Substitutions in a minibinder against PqqD

The target was coenzyme PQQ synthesis protein D (PqqD) from Actinomycetes.

Target sequence: MTIRLRDDVSLTETDDGSGVLLDERSGEYWQLNASGLTTLRMSLAGAAEQDIAGALVPEDPAGERVSLGRAVLDVRELVEQLVASGLVVRG

Starting minibinder sequence: SRSIRRWGAVALALLERYLEPPEPPMRRGEIEDVEDLKRRLRELRERVRDDPELVRLVDEYLRALERVERGEESDERLEEILRRIEEEIRRRR

This is the structural model for those sequences.
């Protein structure tokens, strides 16, 4: 999975681990909580969905398979929202 | 200009998140123009009016924003005030 920010989109990280994306053409902005920012940063770095999901999931061997599967779906959905909103483009 | 929108979005996000704790990983907002930004900052200012230090910082941001609009101040000043707002919000936790 390869994505990049669109040229007119800026990311500003805040000290609490959250982020703000600004689409400079439209004036729309988007708040990302800590999990959203982690997903975006790892996706931009080329990480696979499973690796991103693994970074978001608390360590619990008994429940790991169910939680990880859900987290993979959540990661995929967020990346799809970023693409649909015009904030990132797929390579 | 572009810096005004960038730091304006950060200002709105910091105050909105402080007042309405986050739910989804991603939340949409919009700044139509600088006058819309000022109006929304004034509304958020009223919502934090019980915190005089935050009120003072938001007022300082609004005054700096007007000077930056007129070309009388560097947009770095907006970022500086935002860091102070962020620090004050952190102290509230």
């Amino acid at each position: 999975m390869t994505i990049r920010l669109r040229d007119d989109v800026s990311l500003t990280e805040t000290d609490d681990g959250s982020g703000v994306l600004l689409d400079e053409r439209s004036g729309e902005y988007w708040q990302l909580n800590a999990s959203g920012l982690t997903t975006l940063r790892m996706s931009l770095a080329g990480a696979a969905e499973q690796d991103i999901a693994g970074a978001l999931v608390p360590e619990d061997p008994a429940g790991e398979r169910v939680s990880l599967g859900r987290a993979v779906l959540d990661v995929r959905e967020l990346v799809e929202q970023l693409v649909a909103s015009g904030l990132v483009v797929r390579g | 200009s572009r810096s005004i929108r960038r730091w304006g979005a950060v200002a709105l996000a910091l105050l909105e998140r402080y007042l309405e704790p986050p739910e989804p990983p991603m939340r949409r907002g919009e700044i139509e123009d600088v006058e819309d930004l000022k109006r929304r900052l004034r509304e958020l200012r009223e919502r934090v009016r019980d915190d005089p230090e935050l009120v003072r910082l938001v007022d300082e941001y609004l005054r700096a924003l007007e000077r930056v609009e007129r070309g009388e101040e560097s947009d770095e000043r907006l970022e500086e005030i935002l860091r102070r707002i962020e620090e004050e919000i952190r102290r509230r936790r």

All structures and effects on binding described here were predicted by computer, and none was measured in a laboratory.

The first mutant carried p.Pro24Ala, in a binder loop where the proline only grazed target Asn33. This substitution was expected to enhance affinity greatly, and the mutant became the parent sequence. Ala24 formed a backbone hydrogen bond to target Asn33, while binder Ala13 and Arg27 gained contacts with target Val20 and Gln31, respectively. Proline has a constrained backbone and no amide hydrogen, so removing it probably freed the loop to bond.

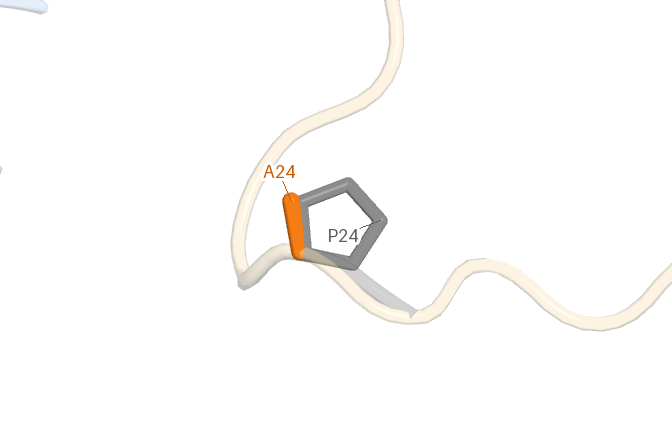
Close-up of p.Pro24Ala, with the old side chain gray and the new one orange; target residues, blue in these views, are too distant to appear here. Only one of the repeated predictions is pictured each time, with dashes for its possible hydrogen bonds; a bond that most other predictions lack is treated as absent in the text.

Next, p.Ala24Tyr was paired with p.Pro25Val. Binder Ala24 and Pro25, which began the strand, both bonded to target Asn33, and the proline also rested against target Leu78. The pair was expected to reduce affinity and was dropped. Val25 preserved the proline's contacts, but Tyr24 lost its hydrogen bond, perhaps because the bulky ring displaced the loop.

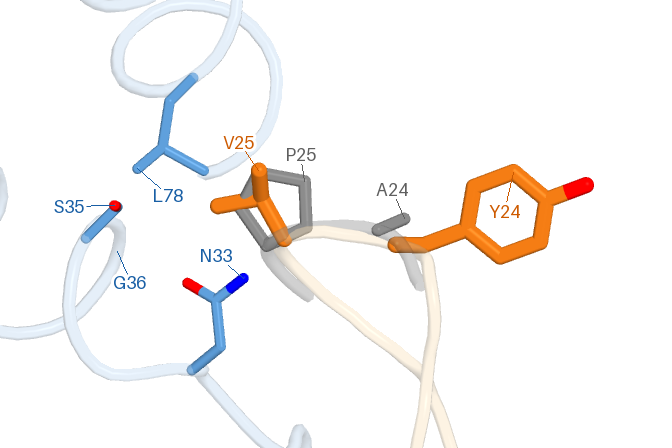
The substitutions p.Ala24Tyr and p.Pro25Val with target Asn33, Ser35, Gly36 and Leu78.

The third mutant combined p.Arg17Lys, p.Arg28Gly and p.Glu86Gln. In the binder's first helix, Arg17 contacted target Thr14, Asp16 and Ser18. On the strand, Arg28 lay against target Trp30 and formed a salt bridge with target Glu28, while Glu86 in the fourth helix touched target Thr14 and Asp15. Reduced affinity was predicted, so the parent sequence stood. Lys17 and Gln86 retained some contacts, but Gly28 offered only backbone bonding to target Tyr29, and the backbone bonds to target Asn33 disappeared. Losing the strand's arginine was a plausible cause, though it was not tested alone.

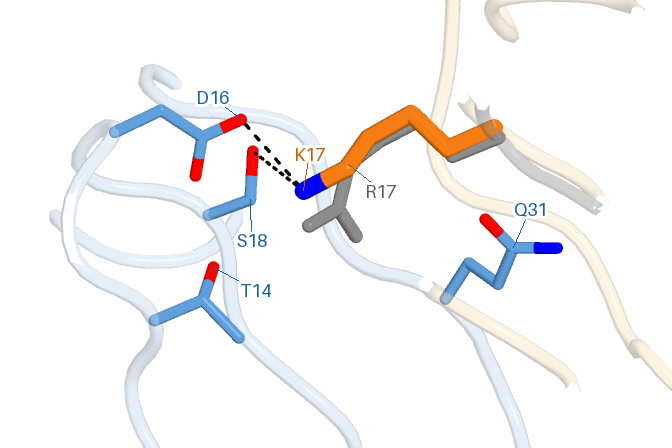
The substitution p.Arg17Lys beside target Thr14, Asp16, Ser18 and Gln31.

Two loop positions changed with p.Ala24Thr and p.Ile31Phe. Binder Ala24 bonded to target Asn33, while Ile31 paired its backbone with target Gly27 and leaned on target Tyr29. Affinity was expected to stay about the same, and neither substitution was kept. Both new residues reproduced the old contacts, suggesting room for a modest side chain at 24 and another hydrophobic one at 31.

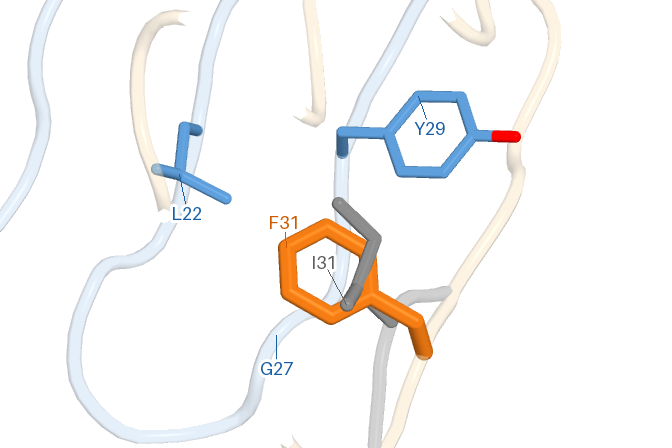
The substitution p.Ile31Phe with target Leu22, Gly27 and Tyr29.

In another mutant, p.Ile31His changed the same neighbor of target Tyr29, and p.Arg5Asn replaced a first-helix arginine that touched target Gly27 and bonded to the backbone of target Glu24. Together they were expected to reduce affinity. Asn5 merely brushed target Leu22, and His31 stayed against the tyrosine but lost its backbone bond. The more polar histidine may have suited that aromatic surface less well than isoleucine or phenylalanine.

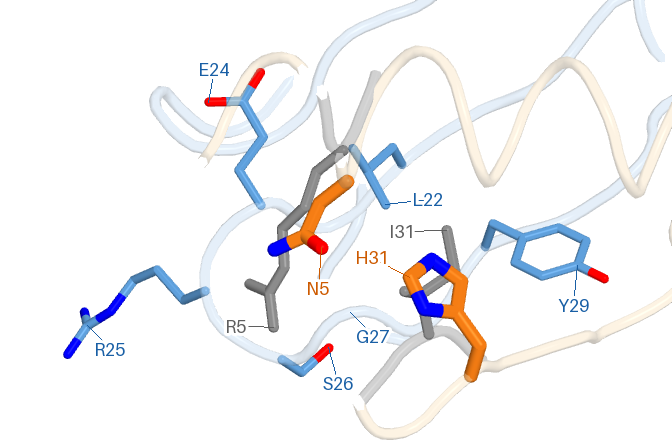
The substitutions p.Arg5Asn and p.Ile31His near target Leu22, Glu24, Gly27 and Tyr29.

The unchanged parent sequence then received p.Leu14Ala, p.Arg28Glu and p.Glu30Val. Binder Leu14, in the first helix, touched target Thr14. On the strand, Arg28 and Glu30 both met target Glu28, with the arginine also covering target Trp30. The prediction was for reduced affinity, and the mutant was set aside. Ala14 lost contact and Val30 kept its packing, while the new glutamate faced target Glu28. Turning a salt bridge into repulsion likely contributed, as may the loss of the leucine's packing.

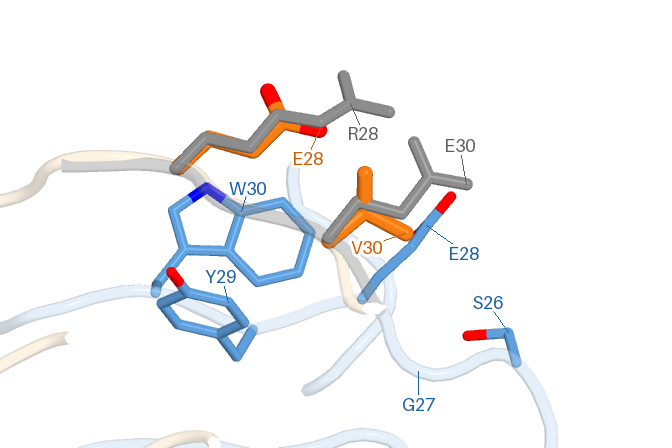
The substitutions p.Arg28Glu and p.Glu30Val opposite target Glu28, Tyr29 and Trp30.

The substitutions p.Arg5Leu and p.Arg90His removed the arginine bonded to target Glu24 and a fourth-helix arginine that formed a salt bridge with target Asp15. They were expected to leave affinity essentially unchanged and were not adopted. Leu5 only skimmed target Leu22, His90 had no lasting partner, and binder Arg93 lost its salt bridge to target Asp16. These arginine contacts apparently added little.

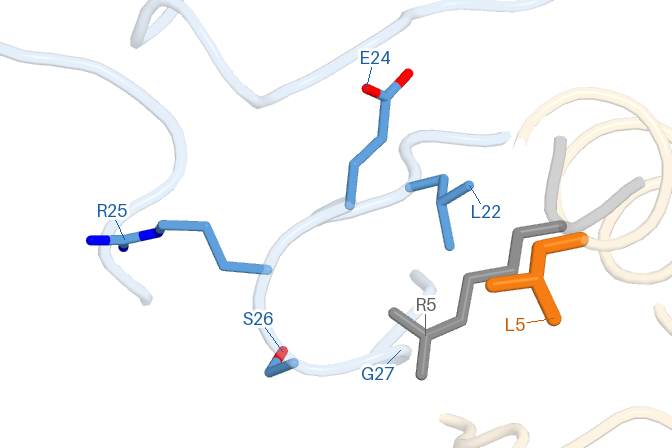
The substitution p.Arg5Leu near target Leu22, Glu24 and Gly27.

Next came p.Glu30Phe, at the strand position against target Glu28, and p.Arg83Ala, at a fourth-helix position just within reach of target Thr12 and Glu13. Little change in affinity was expected, and the parent sequence was retained. Phe30 spread over target Gly27 and Glu28, but Ala83 made no stable contact, and binder Leu14 and Glu86 came away from target Thr14. Gains and losses may have cancelled.

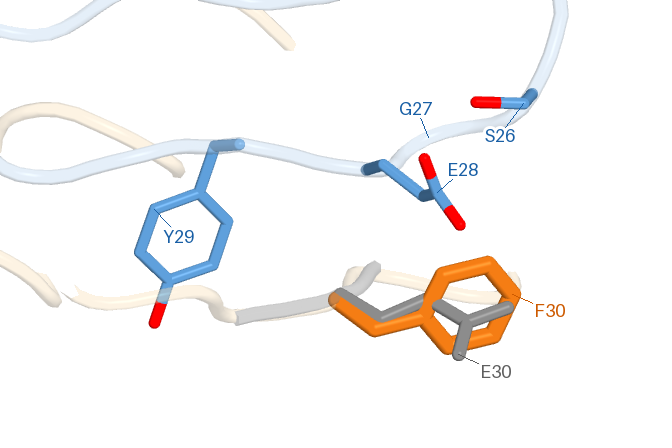
The substitution p.Glu30Phe with target Ser26, Gly27, Glu28 and Tyr29.

The ninth mutant joined p.Arg6Asn in the first helix to p.Arg27Glu on the strand. Binder Arg6 had hydrogen-bonded to target Thr12, and Arg27 had held target Gln31 through both backbone and side chain. Predicted affinity remained similar, so neither was carried forward. Asn6 found alternative partners in target Ser10 and Leu22, and Glu27 kept only the backbone bond, which was probably the more important part of that contact.

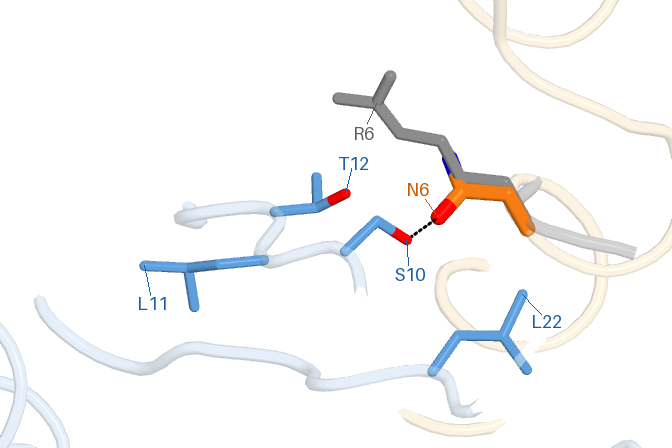
The substitution p.Arg6Asn among target Ser10, Leu11, Thr12 and Leu22.

The same strand arginine was replaced in a mutant bearing p.Arg2Lys, p.Arg27Met and p.Arg83Gln. Binder Arg2, in the first helix, had only a glancing contact with target Glu24, as Arg83 did with target Thr12 and Glu13. The set was expected to be neutral for affinity and was left behind. Lys2 and Gln83 had no persistent partners, while Met27 maintained the backbone bond to target Gln31, again suggesting that this side chain mattered little in this arrangement.

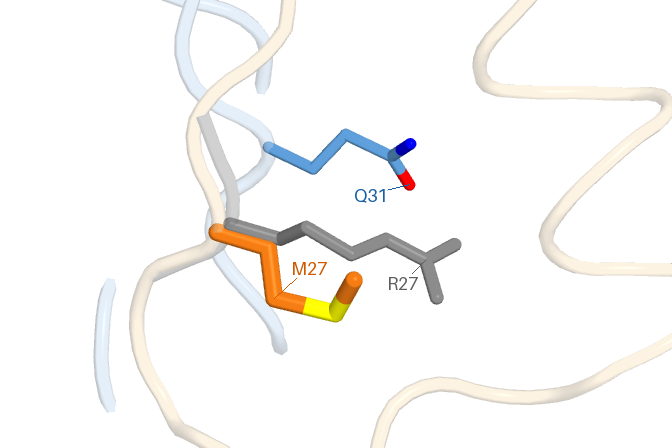
The substitution p.Arg27Met beside target Gln31.

Another combination was p.Arg17Lys, p.Arg40Ile and p.Glu86Gln. Binder Arg17 and Glu86 contacted the target stretch from Thr14 to Ser18, and Arg40, in the second helix, hydrogen-bonded to target Tyr29. No appreciable shift in affinity was expected, and the parent sequence stayed. Lys17 engaged target Asp16 and Ser18, Gln86 bonded to target Asp15 without the former charge repulsion, and Ile40 lost the tyrosine. Since the lysine and glutamine were tolerated here, p.Arg28Gly became the likelier cause of the third mutant's decline.

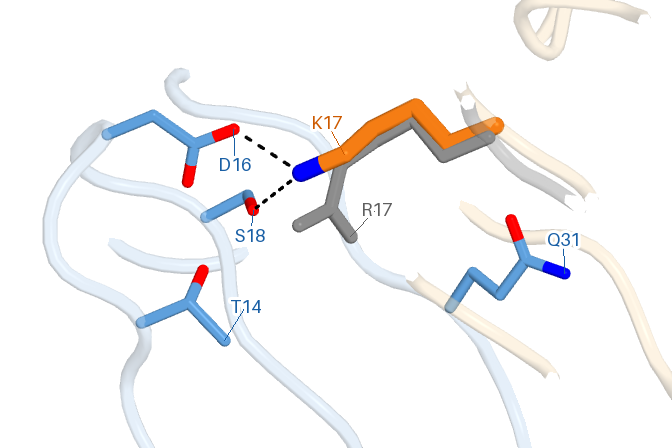
The substitution p.Arg17Lys with target Thr14, Asp16, Ser18 and Gln31.

Then p.Arg17Lys was tried with p.Arg40Gln, again replacing the arginines that reached target Asp16 and Tyr29. This mutant was expected to enhance affinity and became the parent sequence. Lys17 formed a salt bridge with target Asp16 and a hydrogen bond with target Ser18, whereas Gln40 scarcely reached the tyrosine. The contacts did not explain the gain, as the lysine had behaved the same way in mutants that did not improve.

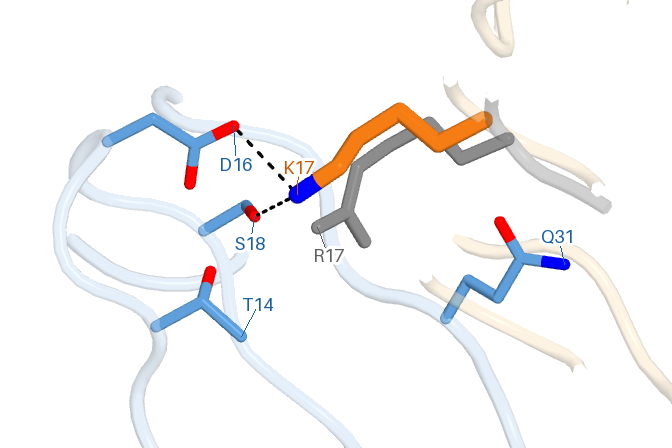
The substitution p.Arg17Lys facing target Thr14, Asp16, Ser18 and Gln31.

On this background, p.Pro25Thr, p.Arg27Lys and p.Gln40Arg were introduced. Binder Pro25 touched target Asn33 and Leu78, Arg27 held target Gln31, and Gln40 lay at the edge of target Tyr29. Affinity was expected to fall, and the mutant was discarded. Thr25 preserved the proline's contacts, Lys27 kept only its backbone bond, and Arg40 regained its bond to the tyrosine. Undoing the recent change at 40 may have been costly, but the contacts gave no clear cause.

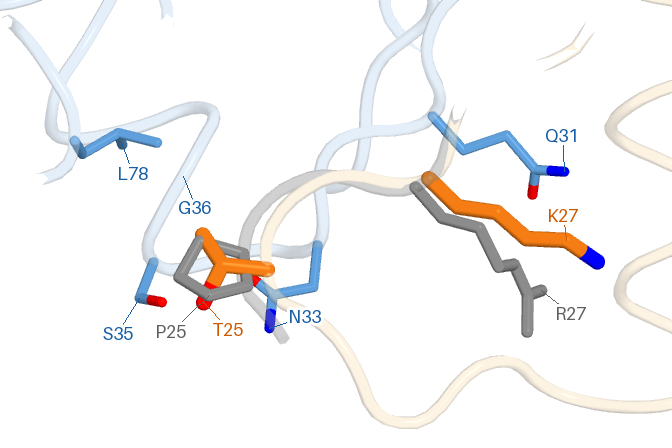
The substitutions p.Pro25Thr and p.Arg27Lys near target Gln31, Asn33 and Leu78.

The following mutant contained p.Arg5Lys, p.Glu23Pro and p.Pro25Leu. Binder Arg5 contacted target Glu24 and Gly27, loop residue Glu23 lightly touched target Asn33, and Pro25 met target Asn33 and Leu78. A large enhancement of affinity was expected, making this the new parent sequence. Lys5 made little contact, Pro23 gained a backbone hydrogen bond to target Asn33, and Leu25 settled among target Trp30, Leu32, Leu78, Gln81 and Leu82, where binder Met26 had been.

This part of the binder had slipped by one residue. Ala24 now lay on target Leu78, Met26 paired with the backbone of target Gln31, and Arg27 took over from Arg28 against target Glu28 and Trp30. Leucine probably suited the largely hydrophobic pocket, and Pro23 may have stiffened the loop, but their contributions were not separated.

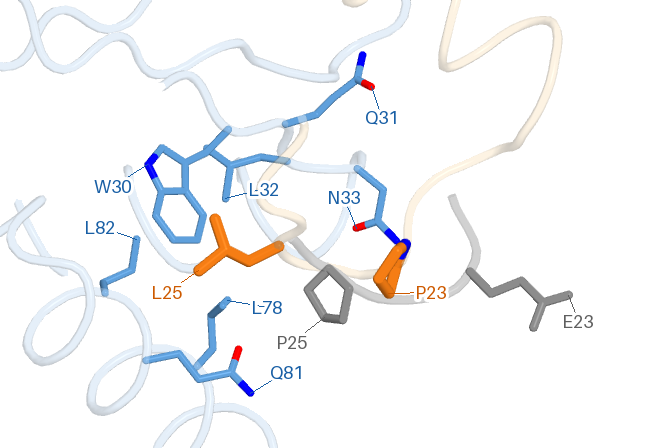
The substitutions p.Glu23Pro and p.Pro25Leu with target Trp30, Leu32, Asn33, Leu78, Gln81 and Leu82.

With p.Arg27Trp and p.Ile31Asn, the arginine now bridging to target Glu28 and the isoleucine on target Tyr29 were both replaced. The pair was expected to reduce affinity sharply and was rejected. Trp27 still touched target Trp30 but could not form the salt bridge, and Asn31 kept its backbone bond but lost the tyrosine. Either loss could have mattered, and the once tolerant position 27 had plausibly become sensitive in its new role.

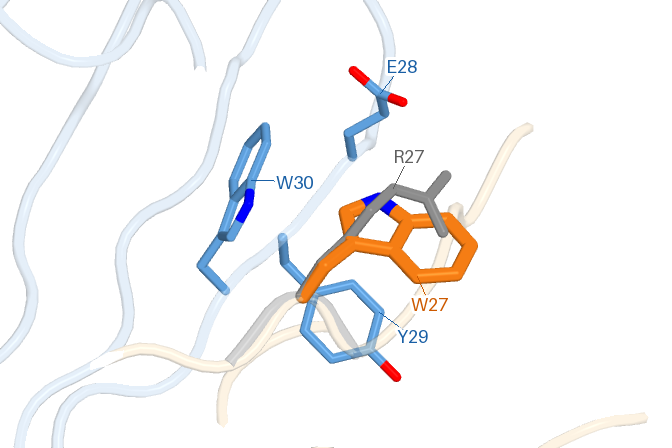
The substitution p.Arg27Trp against target Glu28, Tyr29 and Trp30.

A further mutant carried p.Arg2Asn and p.Ala24Asp. In the parent sequence, binder Arg2 rested on target Glu24, and Ala24 touched target Leu78 while pairing with the backbone of target Asn33. Greatly reduced affinity was predicted, and neither substitution was kept. Asn2 retained its contact, but Asp24 lost both the packing and the bond. Binder Leu25 paired with target Asn33 instead and Met26 returned to target Trp30, suggesting that a charge beside the target's leucine had pushed the strand back toward its earlier alignment.

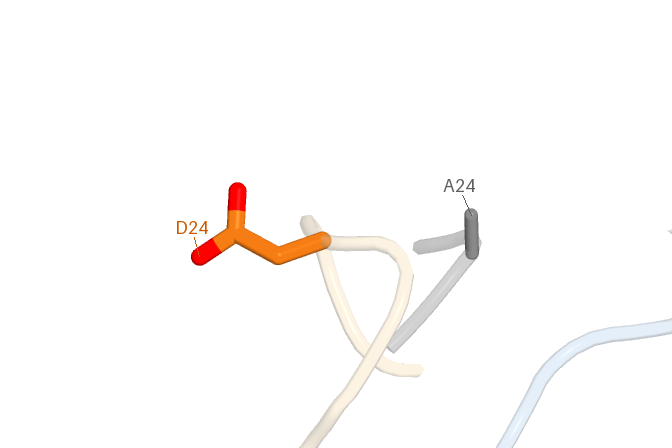
The substitution p.Ala24Asp, with the old binder laid onto the new pose and no target residue near enough to be drawn.

The best design overall carried p.Arg5Lys, p.Arg17Lys, p.Glu23Pro, p.Pro24Ala, p.Pro25Leu and p.Arg40Gln. Together these were expected to enhance affinity greatly over the starting design, and the interface was modelled with confidence.

Its sequence was: SRSIKRWGAVALALLEKYLEPPPALMRRGEIEDVEDLKRQLRELRERVRDDPELVRLVDEYLRALERVERGEESDERLEEILRRIEEEIRRRR

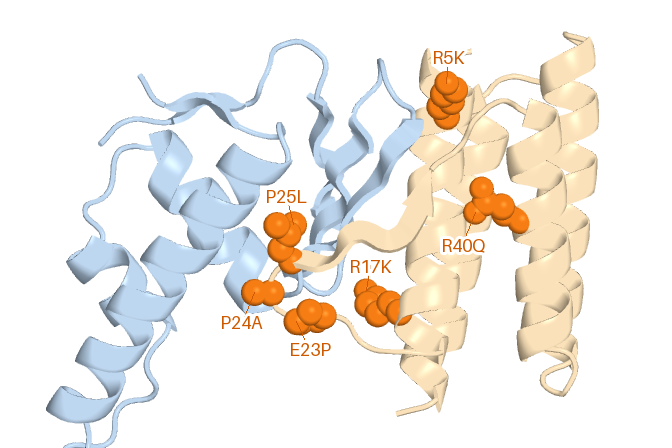
The whole final complex, with the target pale blue, the binder pale orange and side chains that differ from the start as orange spheres.

The predictions favored a binder whose backbone paired with target Gly27, Tyr29, Gln31 and Asn33. Along that binder segment, they favored a small, uncharged residue other than proline at 24, and leucine at 25, introduced with Pro23, for the pocket around target Trp30, Leu32 and Leu82. They also favored an arginine facing target Glu28 and Trp30, supplied by position 27 or 28 according to the strand's alignment, and a hydrophobic residue at 31 against target Tyr29. The binder's first helix completed the interface, with nonpolar Ala9, Val10, Leu12 and Ala13 over target Tyr29 and Val20, Glu16 bonded to that tyrosine, and a positive charge at 17 beside target Asp16.

Binder arginines at 5, 6, 40, 83 and 90 appeared dispensable. The choices to avoid, all inferred from mutants with several substitutions, were a bulky or acidic residue at 24, a polar residue at 31, and the loss or reversal of the positive charge opposite target Glu28.